# A helical minibinder against a DUF4412 protein

The starting design is a 63-residue minibinder with two helices, set against the DUF4412 domain-containing protein from Thioalkalivibrio. All structures and outcomes here are computer predictions, with no measurement behind them.

Target sequence: MHRSLTLISTTCLLALATAVPAQADALLHYIDDEGLESQILVRDHMIRMELNEAISGTSGYMLFDARNDQLTVVDDEEQTYLPLTREVMDEQIQAMTDMVSDLRRQMEQLPPDVRDQLKQQLRIGPEGFEAEISTRETDEQREIGEFVCSEIEVLIDDRPQSTVCVADAQSLGLETSDFQTLGALMDRLYELSLRALEAGGPMASQMGASLLPRVEGIPLEVREHDGVTTRLAGLSTDPLSEALFQVPESYEETEMF

Starting design: MLSRKKKEEIISEFEEEIKKYEESKETIEKYLGGEAKDKLEKLIKFFSFFFYLYLEINYNYPI

Modelled complex:
Amino acid sequence: MHRSLTLISTTCLLALATAVPAQADALLHYIDDEGLESQILVRDHMIRMELNEAISGTSGYMLFDARNDQLTVVDDEEQTYLPLTREVMDEQIQAMTDMVSDLRRQMEQLPPDVRDQLKQQLRIGPEGFEAEISTRETDEQREIGEFVCSEIEVLIDDRPQSTVCVADAQSLGLETSDFQTLGALMDRLYELSLRALEAGGPMASQMGASLLPRVEGIPLEVREHDGVTTRLAGLSTDPLSEALFQVPESYEETEMF
Amino acid sequence: MLSRKKKEEIISEFEEEIKKYEESKETIEKYLGGEAKDKLEKLIKFFSFFFYLYLEINYNYPI
Repeated sequence: MHRSLTLISTTCLLALATAVPAQADALLHYIDDEGLESQILVRDHMIRMELNEAISGTSGYMLFDARNDQLTVVDDEEQTYLPLTREVMDEQIQAMTDMVSDLRRQMEQLPPDVRDQLKQQLRIGPEGFEAEISTRETDEQREIGEFVCSEIEVLIDDRPQSTVCVADAQSLGLETSDFQTLGALMDRLYELSLRALEAGGPMASQMGASLLPRVEGIPLEVREHDGVTTRLAGLSTDPLSEALFQVPESYEETEMF
Repeated sequence: MLSRKKKEEIISEFEEEIKKYEESKETIEKYLGGEAKDKLEKLIKFFSFFFYLYLEINYNYPI
């Protein structure tokens, strides 16, 4: 009988000893000078970002699974989801490149008046995005509210495009695992943006140079070339619902095209 | 994040380019056939997907 009580007590102590402090979830709330808000939700190596229906025409969200390096675009109106893997992206970019080459070749064989009309309508531009993106540390530190951040310039072809004031994640109360998840997202979004610019062909230069490479911390302030400033307005560690990081079981998988 | 005015300008310019692609479908089909028209329709979808994905990622989020 005393061994049973000791085993129960030892099991409780082991359960308490193995009870890692609940990892705090994270919600990063950004607001720009025009009052546009965006939120980044972090839980258990997952990230949720809302889609802007006014821009994409999609009512839904994007999920990132850092464990599996997988982005998923969720469409709530159509009740569908689209996995965006590296393999899917590479296949689509190659297919697009082949179609552009085929059309360009076919158009060259047309009567001159038709060929010239189509070339004006179908501005099949250069092959991909060819800008050099770099960062430059400035030694400048700033205080934004109660936090200290260090300024970094983002350059495209050696021209300043934006400045980012970066704060230490731990100083903001962000747990290491949540910061690592955000870092993986930053890397994945930067790569995806480069691939999108390559695939964008005729409009790559028009989509601008608002690329943000991974920074070693959390942006407190981003100032764009056009003078718009975005600030971290809040960071919450309140629990988030697990359901926010899932694709509903009734949704159907789609393909990009 | 870009200003609303700049975003609207970029979207408007992109939509003008896409409209030109859409308007060329009939001529493409006439001179190059249905398979070429199908390729053009796929290109329109491809460019639109990547353009709006790029906007969502880079123009609405500061990371």

The binder's first helix lies along the target's Leu110, Val114, Leu118 and Leu122. Its second helix, rich in aromatic residues, runs past the target's Met96 and Met99 toward Leu189 and Leu192, and its tail rests on the target's strands. Each trial makes one mutation in the running best, which at first is the starting design.

## Along the second helix

Q: Trial 1 changes asparagine 58 to arginine. Asn58 hydrogen-bonds to the target's Ser193. What follows?

A: The calculation is indifferent, so the starting design stays. Arg58 gives up Ser193 for a salt bridge with the target's Glu224 and a hydrogen bond to its Ser210 backbone. The exchange of polar partners seems to come out even.

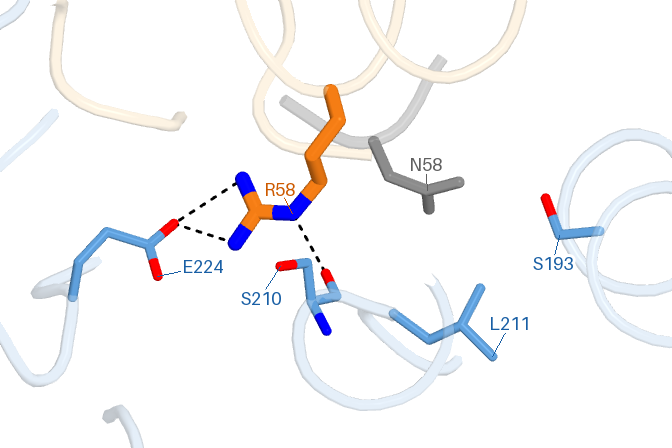
Asparagine 58 to arginine near the target's Ser193, Ser210 and Glu224, with the old side chain gray, the new one orange and target residues blue. Here and below, any dashes link polar atoms that lie close in one sampled model; the description keeps to bonds found in a majority of the models.

Q: Phe50 sits against the target's Met89, Ala196, Ala199 and Met256. How does trial 2, phenylalanine 50 to tryptophan, fare?

A: It is neither favored nor disfavored. Trp50 reaches the target's Ile93 and Leu192 but leaves Ala199. This hydrophobic pocket apparently accepts either ring.

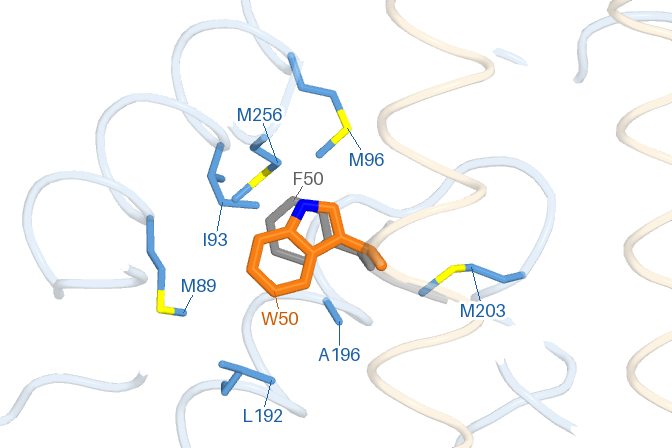
Phenylalanine 50 to tryptophan, among the target's Met89, Ile93, Leu192, Ala196 and Met256.

Q: Trial 3 takes phenylalanine 47 to tyrosine, adding a hydroxyl to a ring that touches the target's Met96 and Pro202. What is the result?

A: The prediction holds level. Tyr47 lies along the target's Gly200, Gly201 and Pro202 and loses Met96, which probably just trades one surface for another.

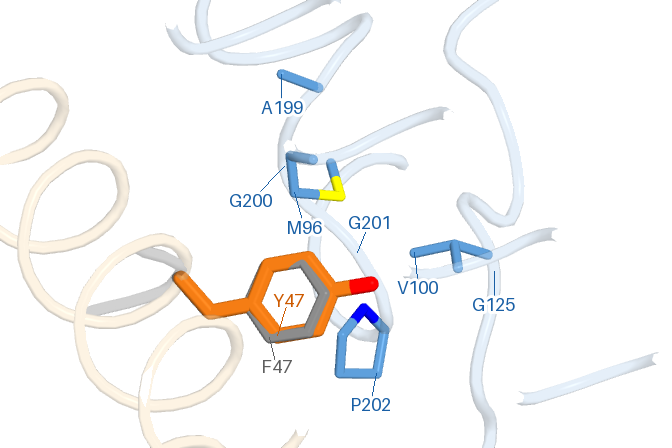
Phenylalanine 47 to tyrosine, beside the target's Met96 and Gly200 to Pro202.

Q: Lys42 leans on the target's Met99. What comes of trial 4, lysine 42 to phenylalanine?

A: The calculation favors it, and Phe42 is carried forward in the new running best. The ring keeps the target's Met99 and adds Ala95, Met96 and Phe257. These side chains are all nonpolar, so a broad aromatic face likely suits them better than a flexible chain with a charged tip.

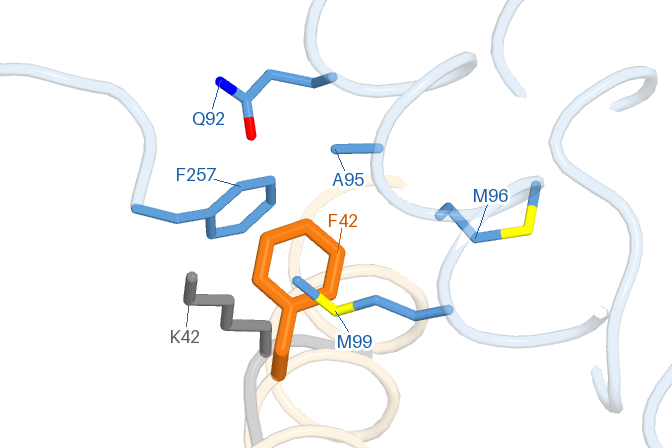
Lysine 42 to phenylalanine, with the target's Ala95, Met96, Met99 and Phe257.

Q: Glu56 meets the target's Leu51, Asn52, Ile55 and Ser56, hydrogen-bonding to Asn52 and Ser56. How does glutamate 56 to glutamine do in trial 5?

A: It ties with the running best and is set aside. Gln56 still bonds to the target's Asn52 backbone and Ser56 side chain, suggesting that the negative charge is dispensable.

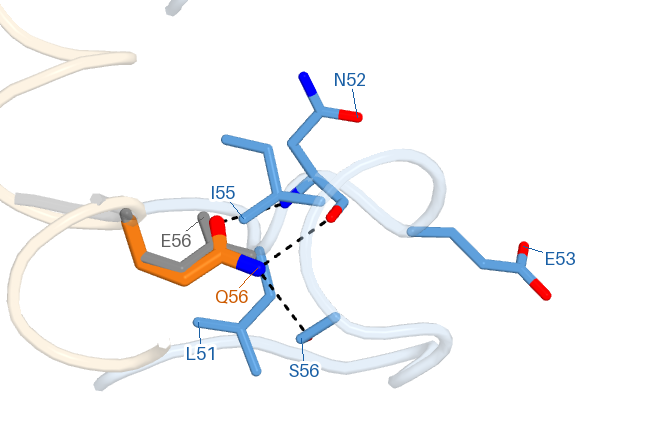
Glutamate 56 to glutamine, near the target's Leu51, Asn52, Ile55 and Ser56.

## Across both helices

Q: Trial 6 reverses a charge on the first helix, glutamate 23 to lysine. Glu23 has no lasting contact with the target. What happens?

A: The calculation shows no preference. Lys23 finds no steady partner either, so the charge presumably faces mostly solvent.

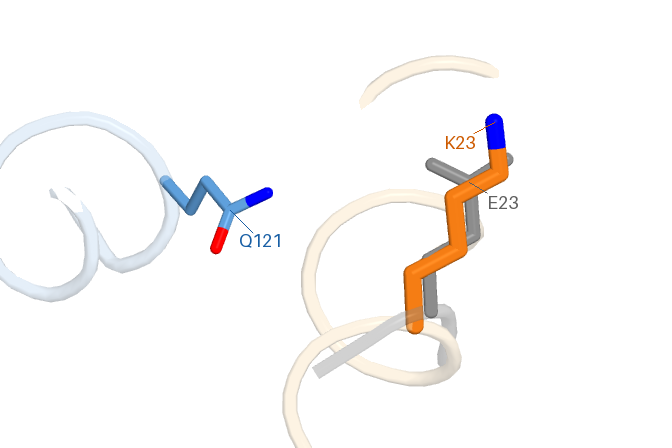
Glutamate 23 to lysine, shown with the target's Gln121.

Q: Trial 7 tries phenylalanine 47 to tyrosine with Phe42 now present. Here Phe47 touches the target's Met96, Gly200, Gly201 and Pro202. How does it compare?

A: The two designs come out about even, and Phe47 stays. Tyr47 again keeps the target's glycines and proline while leaving Met96. The hydroxyl appears to offer no net benefit in either setting.

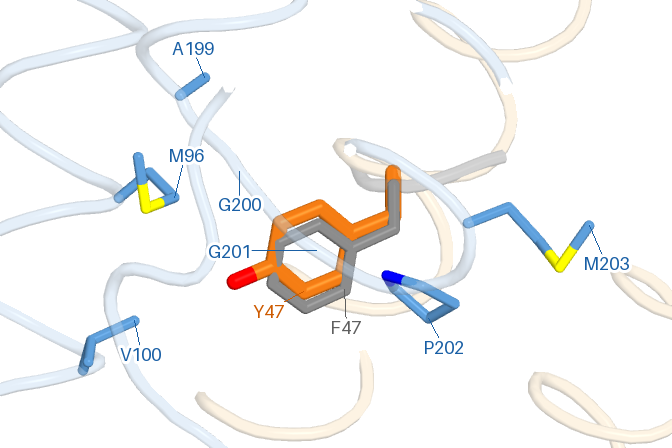
Phenylalanine 47 to tyrosine, with the target's Met96, Gly200, Gly201 and Pro202.

Q: Glu13 only grazes the target's Gln206. What is the effect of glutamate 13 to aspartate in trial 8?

A: The prediction hardly moves. The shorter Asp13 just brushes the target's Met203, so neither acid seems close enough to contribute much.

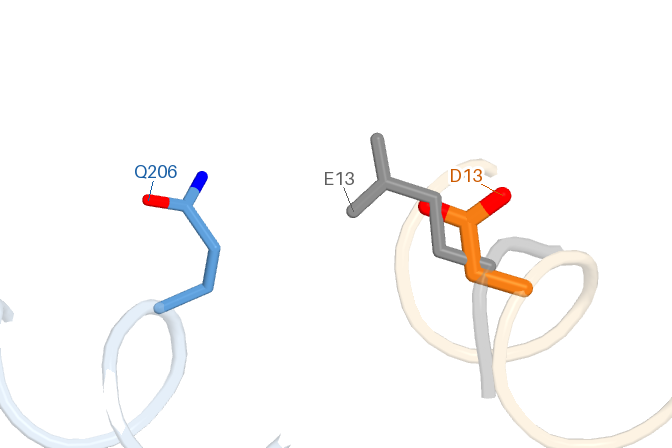
Glutamate 13 to aspartate, near the target's Gln206.

Q: Trial 9 enlarges alanine 36 to leucine. Ala36 is in slight contact with the target's Leu103 and Gln106. How is this judged?

A: The mutation is neutral in the calculation. Leu36 fits against both residues, but the binder's first helix loses contacts with the target's Gln121, Leu122 and Ile124. The local gain may be offset by those losses.

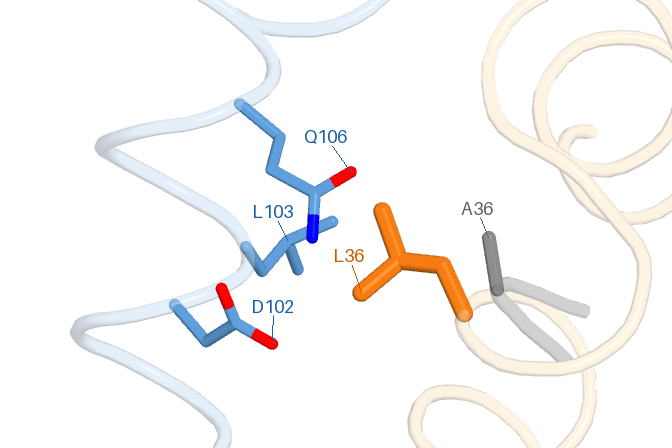
Alanine 36 to leucine, beside the target's Asp102, Leu103 and Gln106.

## Beside the target's Leu51 to Ser56

Q: Trial 10 changes glutamate 56 to histidine, where the acid hydrogen-bonds to the target's Asn52 and Ser56 and touches Leu51 and Ile55. What results?

A: Neither version is favored. His56 rests against the target's Leu51 and Asn52 without those hydrogen bonds. Taken with the glutamine trial, this suggests that neither the charge nor the bonds are essential.

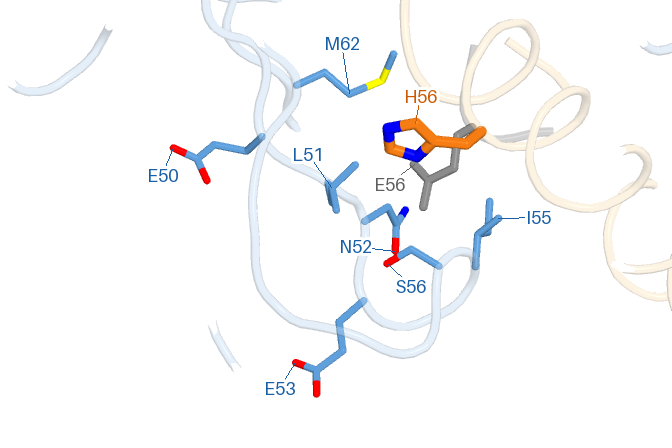
Glutamate 56 to histidine, with the target's Leu51, Asn52, Ile55 and Ser56.

Q: Tyr52 lies on the target's Ile55 and Ser56. How does trial 11, tyrosine 52 to histidine, turn out?

A: It draws level with the running best. The smaller His52 scarcely reaches the target's Ile55, so the tyrosine's packing probably counts for little.

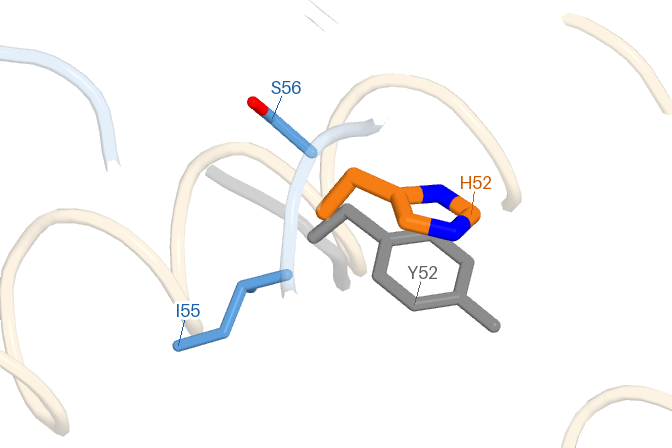
Tyrosine 52 to histidine, next to the target's Ile55 and Ser56.

Q: Trial 12 replaces that same ring on the target's Ile55 and Ser56, taking tyrosine 52 to tryptophan. What does the calculation say?

A: It finds little difference, and Tyr52 stays. Trp52 extends to the target's Leu51 and Val73, while the binder's Leu53 loses the target's Leu192. With smaller and larger rings faring alike, this position seems permissive.

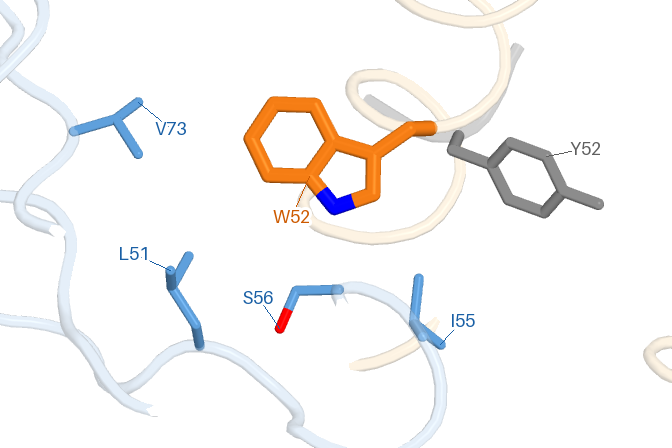
Tyrosine 52 to tryptophan, among the target's Leu51, Ile55, Ser56 and Val73.

## The early turns of the second helix

Q: Leu40 presses against the target's Leu122. What does leucine 40 to lysine do in trial 13?

A: The mutation is strongly disfavored by the calculation and is dropped. Lys40 still touches the target's Leu122 and even hydrogen-bonds to its backbone, but the binder's Tyr21 loses the target's Leu122 and Ile124. A likely reason is that the charge intrudes on a hydrophobic cluster where both binder helices meet the target. A hydrogen bond may not repay the cost of drawing that charge out of water.

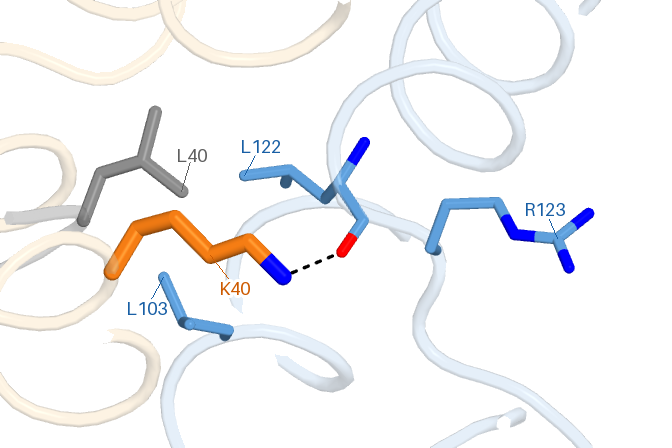
Leucine 40 to lysine, with the target's Leu103, Leu122 and Arg123.

Q: Lys39 touches the target's Met99 and Leu103 and forms a salt bridge with Asp102. How does lysine 39 to tyrosine fare in trial 14?

A: The prediction is essentially unchanged. Tyr39 covers the same residues and hydrogen-bonds to the target's Asp102. Both side chains have a nonpolar body and a polar tip, which may make them interchangeable here.

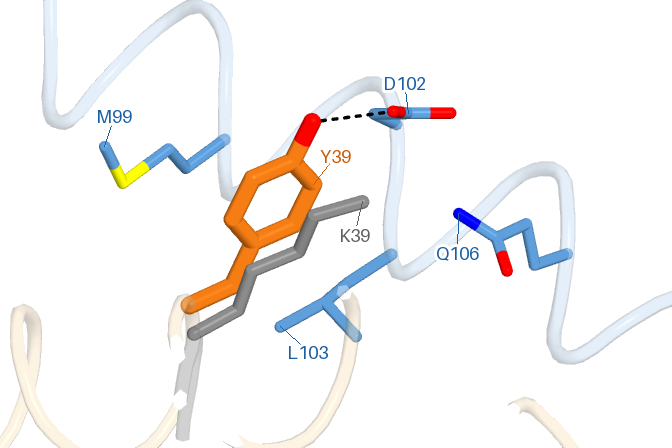
Lysine 39 to tyrosine, beside the target's Met99, Asp102 and Leu103.

## Near the binder's termini

Q: In the running best, Tyr59 makes only glancing contact with the target's Leu36. What follows from trial 15, tyrosine 59 to tryptophan?

A: The calculation leans neither way. Trp59 forms a hydrogen bond with the target's Ser210, but a bond at a lightly packed site may be worth little more than one to water.

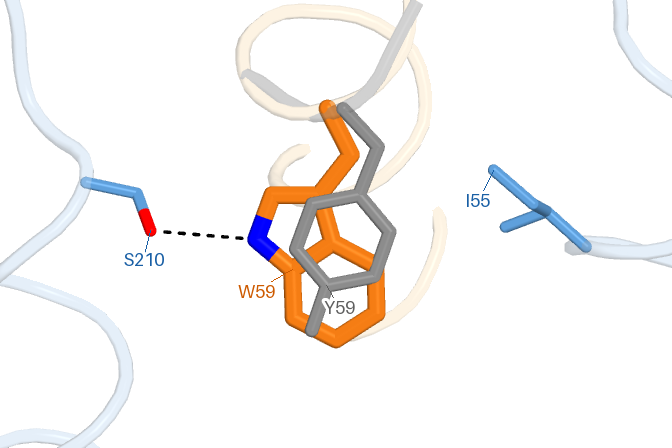
Tyrosine 59 to tryptophan, near the target's Ile55 and Ser210.

Q: Trial 16 trims leucine 2 to alanine. Leu2 skims the target's Glu34, Ser210 and Val228. What is the outcome?

A: The result is another tie. Ala2 stays loosely near the target's Glu34 and Val228, so the longer side chain was probably adding little.

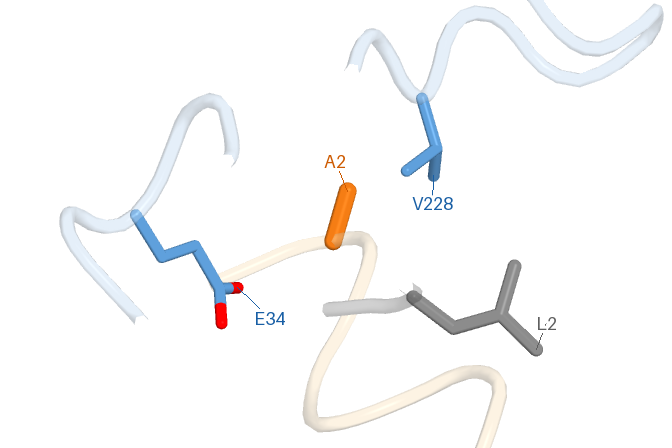
Leucine 2 to alanine near the target's Glu34 and Val228, with the old binder overlaid on the new pose.

## Facing the target's helices

Q: Tyr31 covers the target's Leu110 and Val114. How does trial 17, tyrosine 31 to methionine, compare?

A: It is no more favored than the running best, and no less. Met31 keeps the target's Leu110 and exchanges Val114 for Pro111. This patch seems content with a nonpolar surface, aromatic or not.

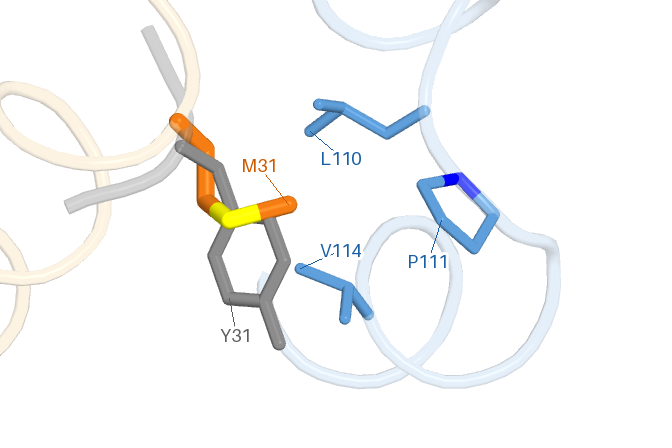
Tyrosine 31 to methionine, with the target's Leu110, Pro111 and Val114.

Q: Phe46 contacts the target's Gln92, Ile93, Met96, Ala199 and Phe257. What comes of phenylalanine 46 to glycine in trial 18?

A: The calculation favors the mutation, and Gly46 joins the running best. Glycine itself hardly meets the target, but the binder's Phe50 now reaches the target's Ile93 and Met96, and the binder's Leu43 regains the target's Met99. Perhaps Phe46 crowded its neighbors, and its removal lets them settle. Glycine usually destabilizes a helix, however, and the contacts alone do not establish why it helps.

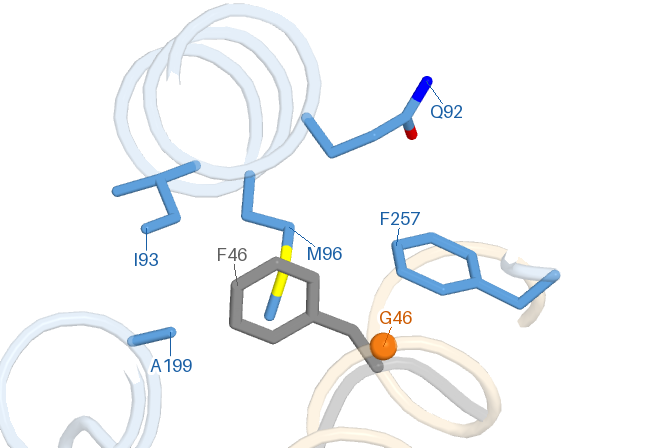
Phenylalanine 46 to glycine, among the target's Gln92, Ile93, Met96, Ala199 and Phe257.

## The whole interface

The best design overall carries lysine 42 to phenylalanine and phenylalanine 46 to glycine. It is favored over the starting design, and its interface is predicted with confidence.

Final design: MLSRKKKEEIISEFEEEIKKYEESKETIEKYLGGEAKDKLEFLIKGFSFFFYLYLEINYNYPI

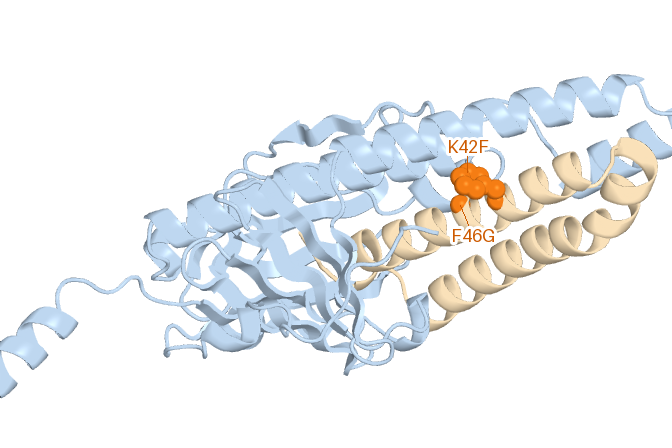
The final complex, with the target pale blue, the binder pale orange and the positions changed from the start marked as orange spheres.

## What this target wants from a binder

The predictions favor a largely hydrophobic second helix whose side chains have room to fit. At binder position 40 they favor leucine over lysine against the target's Leu122. At position 42 they favor an aromatic ring over the target's Ala95, Met96, Met99 and Phe257. With Phe42 present, they prefer glycine to phenylalanine at 46, leaving the target's Ile93 and Met96 to the binder's Phe50. Other small residues at 46 are untested.

The modelled interface also rests on the binder's Leu43, Phe49, Leu53, Tyr54, Ile57 and Tyr61 to Ile63, which meet mostly nonpolar target surfaces. None was mutated, so their importance is inferred from contacts alone. Binder positions 47 and 50 accept either aromatic ring tried, position 39 takes lysine or tyrosine, and positions 2, 13, 23, 31, 36, 52, 56, 58 and 59 tolerate the substitutions made there.

The predictions argue for keeping charge out of the cluster at position 40 and for avoiding a crowd of large rings around the target's Met96. They give no reason to add bulk or hydrogen bonds for their own sake, since extra contacts often leave the predicted binding where it was.